# Side-chain changes in a minibinder against a DUF2846 domain-containing protein

The target is a DUF2846 domain-containing protein from the Pseudomonas putida group.

Target sequence: MRSFFNFKAYSVVTLAALVSACASPFSEPEIKPAHLKVYDSLTKRVLVVEAIDDTYVGASGVYDIQPGAHEIKVNISGAKELPKGRGCSRTLKHHRFQSEQVYAVVESYWDGVPSVVLKGARGEIFAHEDISDCII

Starting binder sequence: HSTEEEQKQRIKEAREKIEQIKKMLIEMFKDFGPSEDLKASLMQMYDDYGEGDILAKAKSEEEKEEIKKLLEEGRKELEEELEELLNQ

A model of the two together, with the target as the first chain:
């Protein structure tokens, strides 16, 4: 349809309309990320985000995450109170990271079990993984 | 089987852990923006950690009672600090 239009038409005026239609991409709202912050372990263990959606990431205390479903791979590595053998990885899955929302990765307890959790800004626990094997 | 010196050292370490937990939870509260729901969640984290890690390491009833007192004092101080931040 539009290829035939380009050959014969006085498309200068119509090009202005097409530019207006193409301006929709220029007027699309910026997609603002969610913010993920990693807190120090309460027990002197080290929490490090290793990967997001199987993509290796550098060590940081803060990450930007696009809205939607993501998997956060976390390494929990050795405080002196751990037995030998020591570092563990766990994956926190959350289906709905929301734009501009803040999330925490932190060591906590879930149902009496030592865990790593994904916590929301109102204290929600969106994901949790048992780390008993890592710390006993 | 613990010496008195070892017991004093464990109590000192418990006190230090309690202060570190309080500081981290206050930081989280400030970072995320104060709210009643977040305050309740962080107070629960404090209680769970105090019970599951700090108190669980006590080796005598005397040690346990001292650590319970430290945890309760720290709890009161934490709750007051979070409440103050909530009302700013």
């Amino acid at each position: 349809m539009r290829s035939f239009f380009n050959f014969k038409a006085y498309s200068v005026v119509t090009l202005a309309a097409l530019v207006s239609a193409c301006a929709s991409p220029f007027s699309e709202p910026e997609i603002k990320p969610a913010h993920l912050k990693v807190y120090d372990s309460l027990t002197k263990r080290v929490l490090v985000v290793e990967a997001i959606d199987d993509t290796y990431v550098g060590a940081s205390g803060v990450y930007d995450i696009q809205p939607g479903a993501h998997e956060i791979k976390v390494n929990i590595s050795g405080a002196k109170e751990l037995p030998k053998g020591r570092g563990c990885s766990r994956t926190l899955k959350h289906h709905r990271f929301q734009s501009e929302q803040v999330y925490a990765v932190v060591e906590s307890y879930w149902d009496g079990v030592p865990s790593v959790v994904l916590k929301g800004a109102r204290g929600e626990i969106f994901a949790h993984e048992d780390i008993s094997d890592c710390i006993i | 089987h613990s010496t008195e010196e070892e017991q004093k050292q464990r109590i000192k370490e418990a006190r230090e852990k309690i202060e570190q937990i309080k500081k981290m939870l206050i930081e989280m509260f400030k970072d995320f923006g104060p709210s009643e729901d977040l305050k309740a969640s962080l107070m629960q984290m404090y209680d769970d950690y105090g019970e599951g890690d700090i108190l669980a390491k006590a080796k005598s009833e005397e040690e346990k009672e001292e650590i319970k007192k430290l945890l309760e004092e720290g709890r009161k101080e934490l709750e007051e600090e979070l409440e103050e931040l909530l009302n700013q």

All structures and outcomes here are computational predictions, and none has been checked by experiment.

## Round 1: Y49→F

The predicted binding outlook for Y49→F, in binder helix 2, is positive. Tyrosine rests against target L42, T43 and Y109, whereas phenylalanine lies along target E107, S108 and Y109. Removing the hydroxyl may let the ring settle against this strand without burying a polar group. The variant becomes the incumbent, the best design so far.

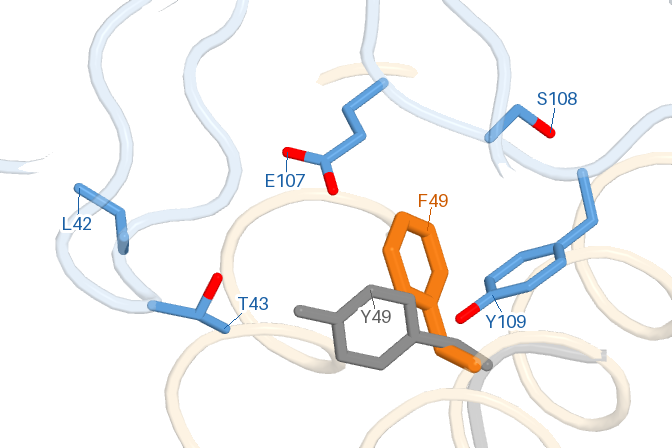
Y49→F, with the old side chain gray, the new one orange, and target L42, T43 and E107 to Y109 blue. The close-ups each come from a single predicted structure, whose polar contacts are dashed; the text follows the consensus of the predictions, so the two can differ.

## Round 2: Q20→E

The computed binding verdict for Q20→E, in helix 1, is steady. Glutamine hydrogen-bonds to the backbone of target T43, while glutamate only grazes target L42, suggesting that the bond contributes little. The incumbent keeps Q20.

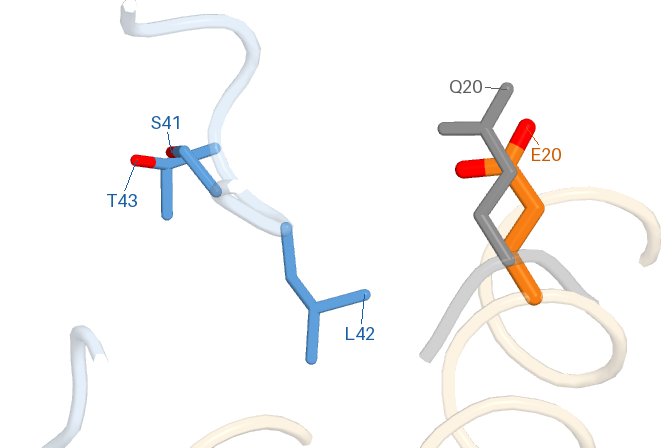
Q20→E beside target S41, L42 and T43.

## Round 3: F32→M

Predicted affinity for F32→M, in helix 1, is improved. Both side chains sit against target V102, Y103, A104, G120 and A121, but methionine exchanges contact with Y39 for K119. Binder D31 now leans on target Y39, and binder L38 draws away from target R122. A flexible chain may fit this largely nonpolar patch better than a rigid ring. M32 is carried forward.

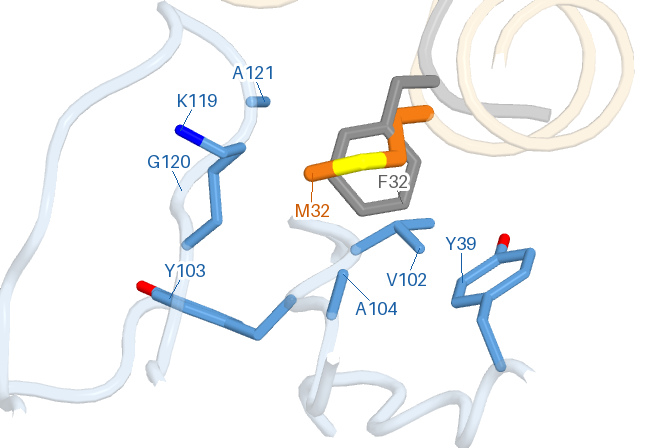
F32→M among target Y39, V102 to A104 and K119 to A121.

## Round 4: S41→N

S41→N in binder helix 2, compared with the incumbent, is predicted to produce looser binding. Like serine, asparagine hydrogen-bonds to target K119 and the G123 backbone, so its own contacts do not explain the decline. Nearby, binder M28 replaces M45 against target K119. The change is dropped.

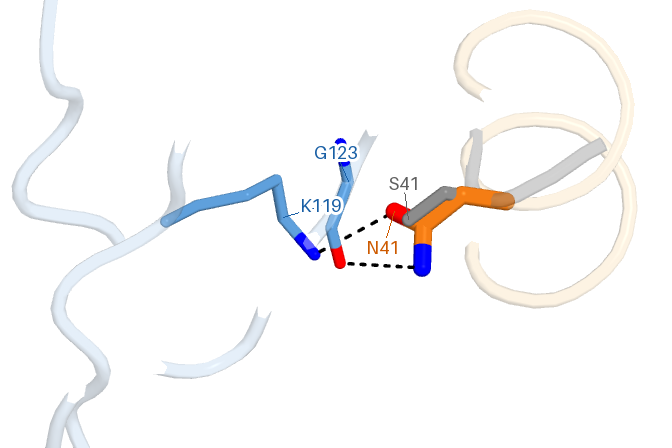
Binder S41→N with target K119 and G123.

## Round 5: M32→A, L42→K and F49→M

With M32→A in binder helix 1 and L42→K and F49→M in helix 2, binding is expected to decrease sharply. In the incumbent, M32 covers the patch around target A104, binder L42 skims target K119, and F49 meets target L42 and E107 to Y109. The variant cannot be placed reliably on the target, so its contacts are unknown. Lost hydrophobic packing is a plausible cause, but no single change can be blamed, and none is kept.

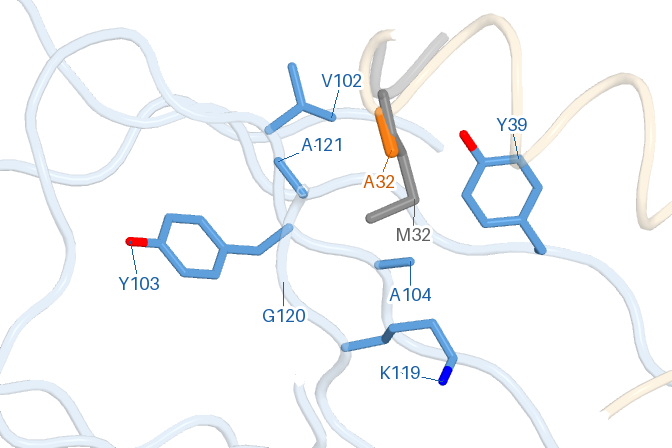
M32→A, overlaid on the earlier design's pose, with target Y39, V102 to A104 and K119 to A121.

## Round 6: D31→E

The modelled binding outlook for D31→E, in helix 1, is neutral. Glutamate preserves the salt bridge to target K37 and the hydrogen bond to Y39 but loses the packing against both, and binder M32 leaves target V102. Either acid appears able to supply the polar interactions. D31 stays.

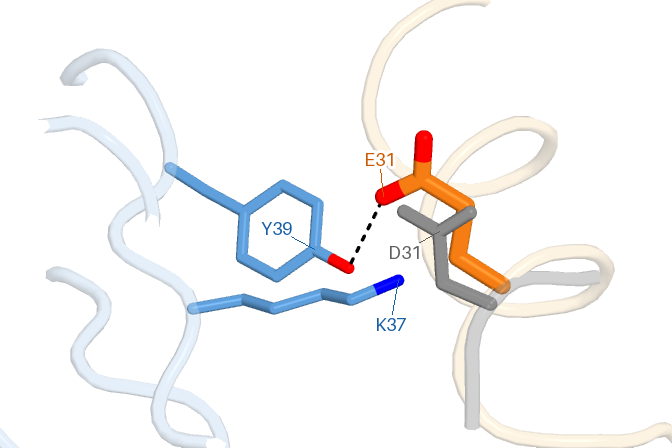
D31→E facing target K37 and Y39.

## Round 7: S41→H

The predicted verdict for S41→H in the binder is worsened binding. Histidine keeps the hydrogen bond to the target G123 backbone but loses the one to K119. The salt bridge from binder D31 to target K37 also disappears, as does the contact of binder M32 with K119. Together with round 4, this suggests that the site suits a small side chain. Serine remains.

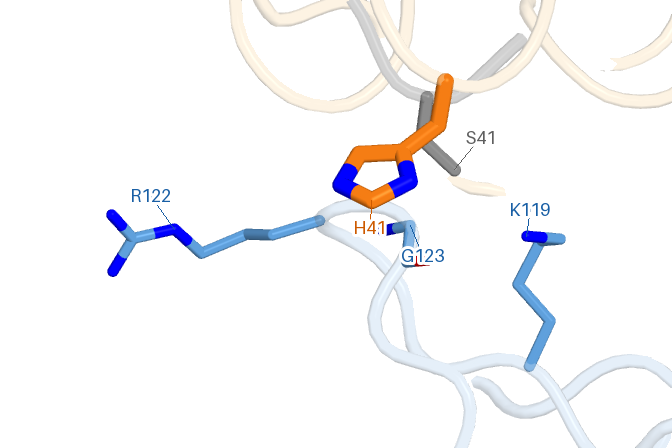
Binder S41→H near target K119, R122 and G123.

## Round 8: Q20→W

Against the incumbent, Q20→W produces equivalent predicted binding. Glutamine here only brushes target L42, whereas tryptophan lies against target L42 and K44 and hydrogen-bonds to the target S41 backbone. Losses elsewhere may offset these gains: binder M24 leaves target Y39 and V106, and binder E27 leaves Y39. The change is not adopted.

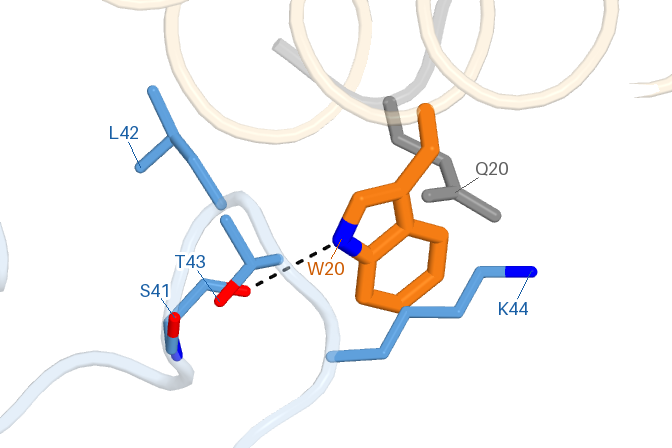
Q20→W beside target S41, L42 and K44.

## Round 9: D37→N

With D37→N in helix 2, binding is expected to stay level with the incumbent. Asparagine still touches target R122 but cannot form aspartate's salt bridge. That charge pair seems to add little, as is common where water competes for both partners. D37 is retained.

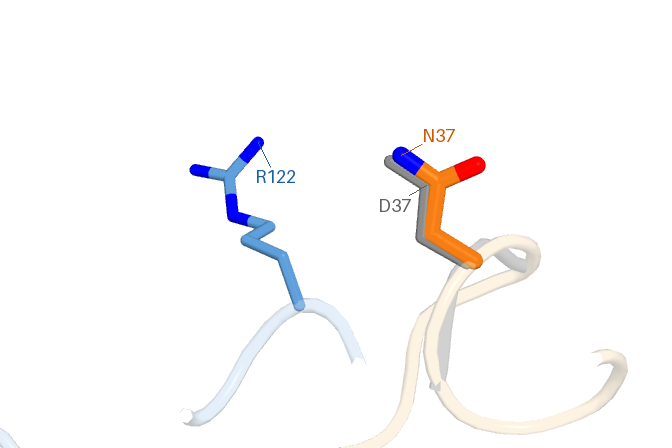
D37→N next to target R122.

## Round 10: M24→N

The computed binding outlook for M24→N, in helix 1, is neutral. Methionine packs against target Y39 and V106, while the shorter, polar asparagine makes only glancing contact with the target loop from D40 to L42. Methionine's packing therefore appears dispensable in this setting. The incumbent stands.

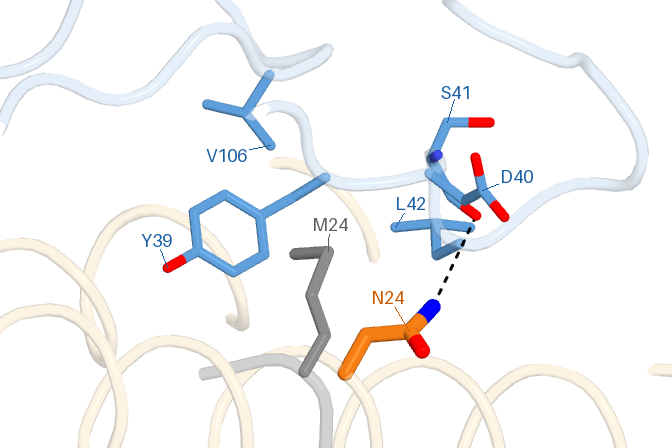
M24→N with target Y39 to L42 and V106.

## Round 11: M28→L

Predicted affinity for M28→L, in helix 1, is compromised. Both residues contact target Y39 and V106, but with leucine, binder M24 and E27 lose Y39, and binder D31 no longer packs against target K37. The branched side chain may disturb how the helix seats. M28 is kept.

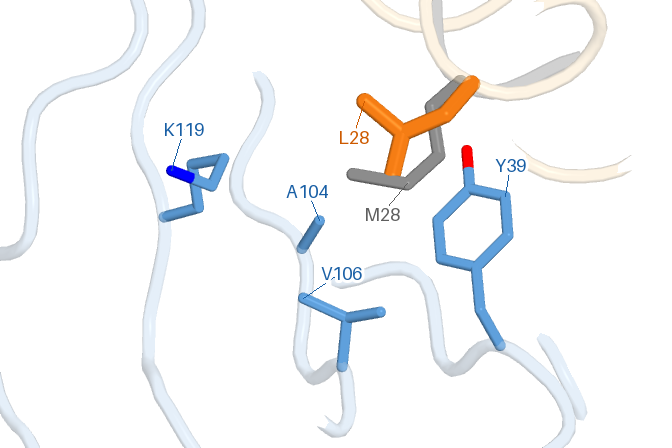
M28→L among target Y39, A104, V106 and K119.

## Round 12: D31→W, L38→D and D48→Y

D31→W in helix 1, with L38→D and D48→Y in helix 2, produces looser predicted binding than the incumbent. W31 spreads over target H35 to K37, V102 and Y103, giving up the K37 salt bridge and Y39 hydrogen bond, which binder E27 takes over. D38 replaces a lightly touching leucine and forms a salt bridge with target K119, which loses its hydrogen bond to binder S41. Y48 extends aspartate's contact with target Y109 to S108 and P114 and hydrogen-bonds to E107.

The rearranged polar interactions may cost more than the added contacts return, although the individual effects cannot be separated. All three changes are discarded.

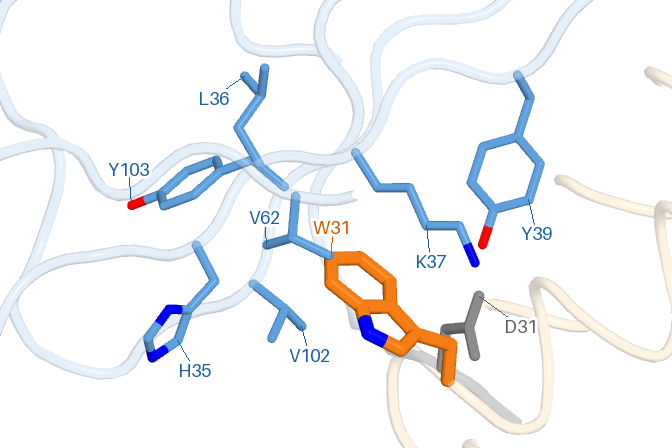
D31→W with target H35 to K37, Y39, V62, V102 and Y103.

## Round 13: M32→W

With M32→W, binding is expected to fall far below that of the incumbent. Tryptophan retains most of methionine's partners and adds a hydrogen bond to target Y39, but binder M24 and M28 both lose target V106. Since phenylalanine also fares worse than methionine, the patch probably accommodates bulky rings poorly. M32 stays.

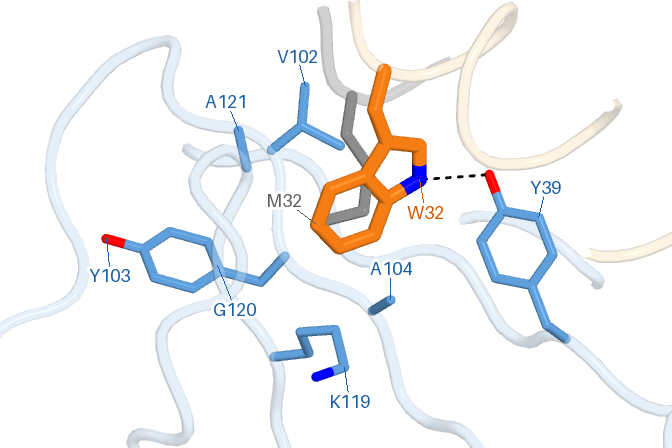
M32→W among target Y39, V102 to A104 and K119 to A121.

## Round 14: E27→D, M28→E and D53→T

The modelled verdict for E27→D and M28→E in helix 1, with D53→T in helix 2, is greatly worsened binding. Shortening E27 removes its contact with target Y39. E28 keeps Y39 but trades target V106 for a salt bridge with K119. T53 hydrogen-bonds to target Y109, which aspartate only grazes. A charge in methionine's nonpolar site is a likely cost, though this round does not isolate it. The incumbent is unchanged.

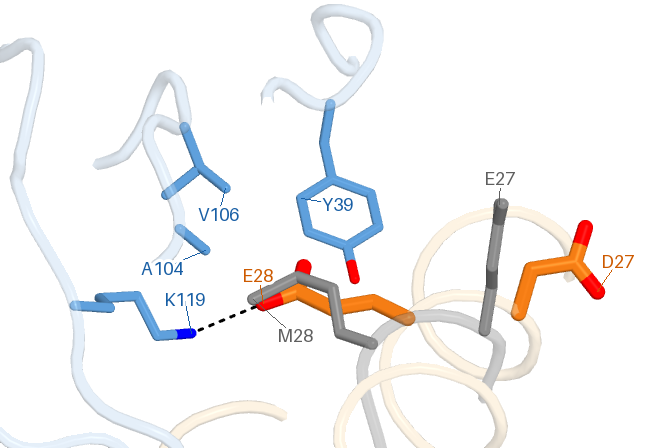
M28→E and E27→D with target Y39, A104, V106 and K119.

## Round 15: Q20→F, M45→R and G52→Y

Predicted affinity for Q20→F in helix 1, with M45→R and G52→Y in helix 2, is improved. F20 lies against target L42 and K44, where glutamine makes little contact. R45 preserves methionine's packing with target V106 and K119, adds target L42 and hydrogen-bonds to the E107 backbone, consistent with arginine's nonpolar stem and polar tip. Y52 covers target Y109 and G112, whereas glycine scarcely reaches Y109.

Binder M24 and E27 lose the same contacts as in round 8. The gain belongs to the combination, and all three changes are carried forward.

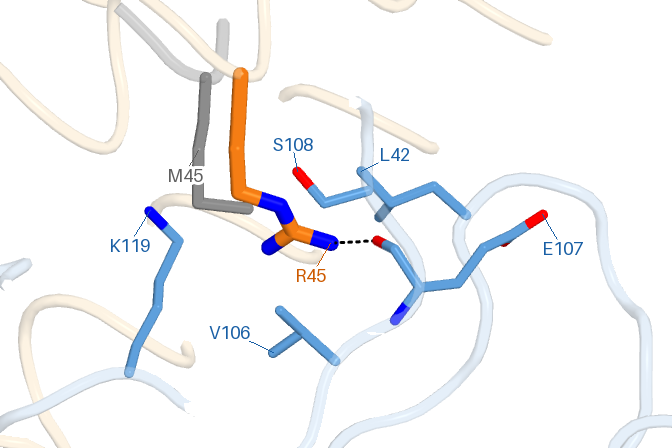
M45→R with target L42, V106 to S108 and K119.

## Round 16: Y52→K

Compared with the new incumbent, Y52→K is predicted to produce much looser binding. Lysine still touches target Y109 but loses G112, and binder R45 loses target K119. This single change suggests that tyrosine's broad ring provides packing that a flexible, charged chain cannot replace. Y52 is retained.

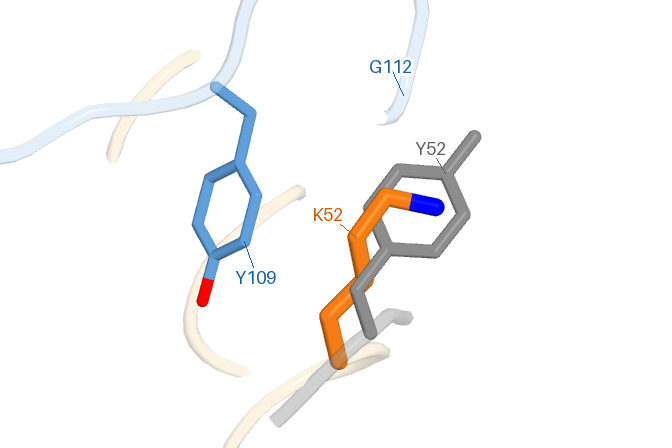
Y52→K beside target Y109 and G112.

## Final design

The best design comes from round 15 and carries Q20→F, F32→M, M45→R, Y49→F and G52→Y. It is predicted to bind far better than the starting design, with a confidently modelled interface.

Final binder sequence: HSTEEEQKQRIKEAREKIEFIKKMLIEMFKDMGPSEDLKASLMQRYDDFGEYDILAKAKSEEEKEEIKKLLEEGRKELEEELEELLNQ

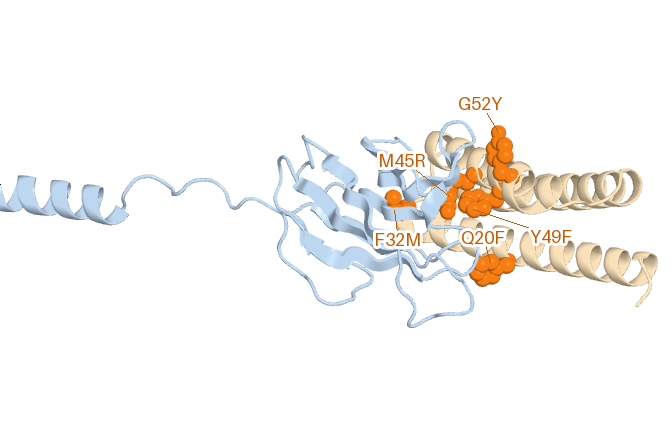
The final complex, with the target pale blue, the binder pale orange and side chains that differ from the start as orange spheres.

## What the target wants from a binder

On binder helix 1, the predictions favor flexible, unbranched hydrophobic residues: M28 against target Y39 and V106, and M32 against target V102, A104 and A121. An acid of either length at position 31 pairs with target K37 and Y39.

On helix 2, they favor a small serine at 41 to hydrogen-bond with target K119, and aromatic rings around target Y109, with phenylalanine at 49 and tyrosine at 52. Binder R45 and F20 are supported only as part of a combination, and positions 20, 24 and 37 tolerate the single changes tried.

The predictions disfavor rings at 32, leucine and possibly a charge at 28, larger residues at 41, and lysine at 52. Extra contacts alone are a poor guide, because a side chain that gains them can cost its neighbors theirs.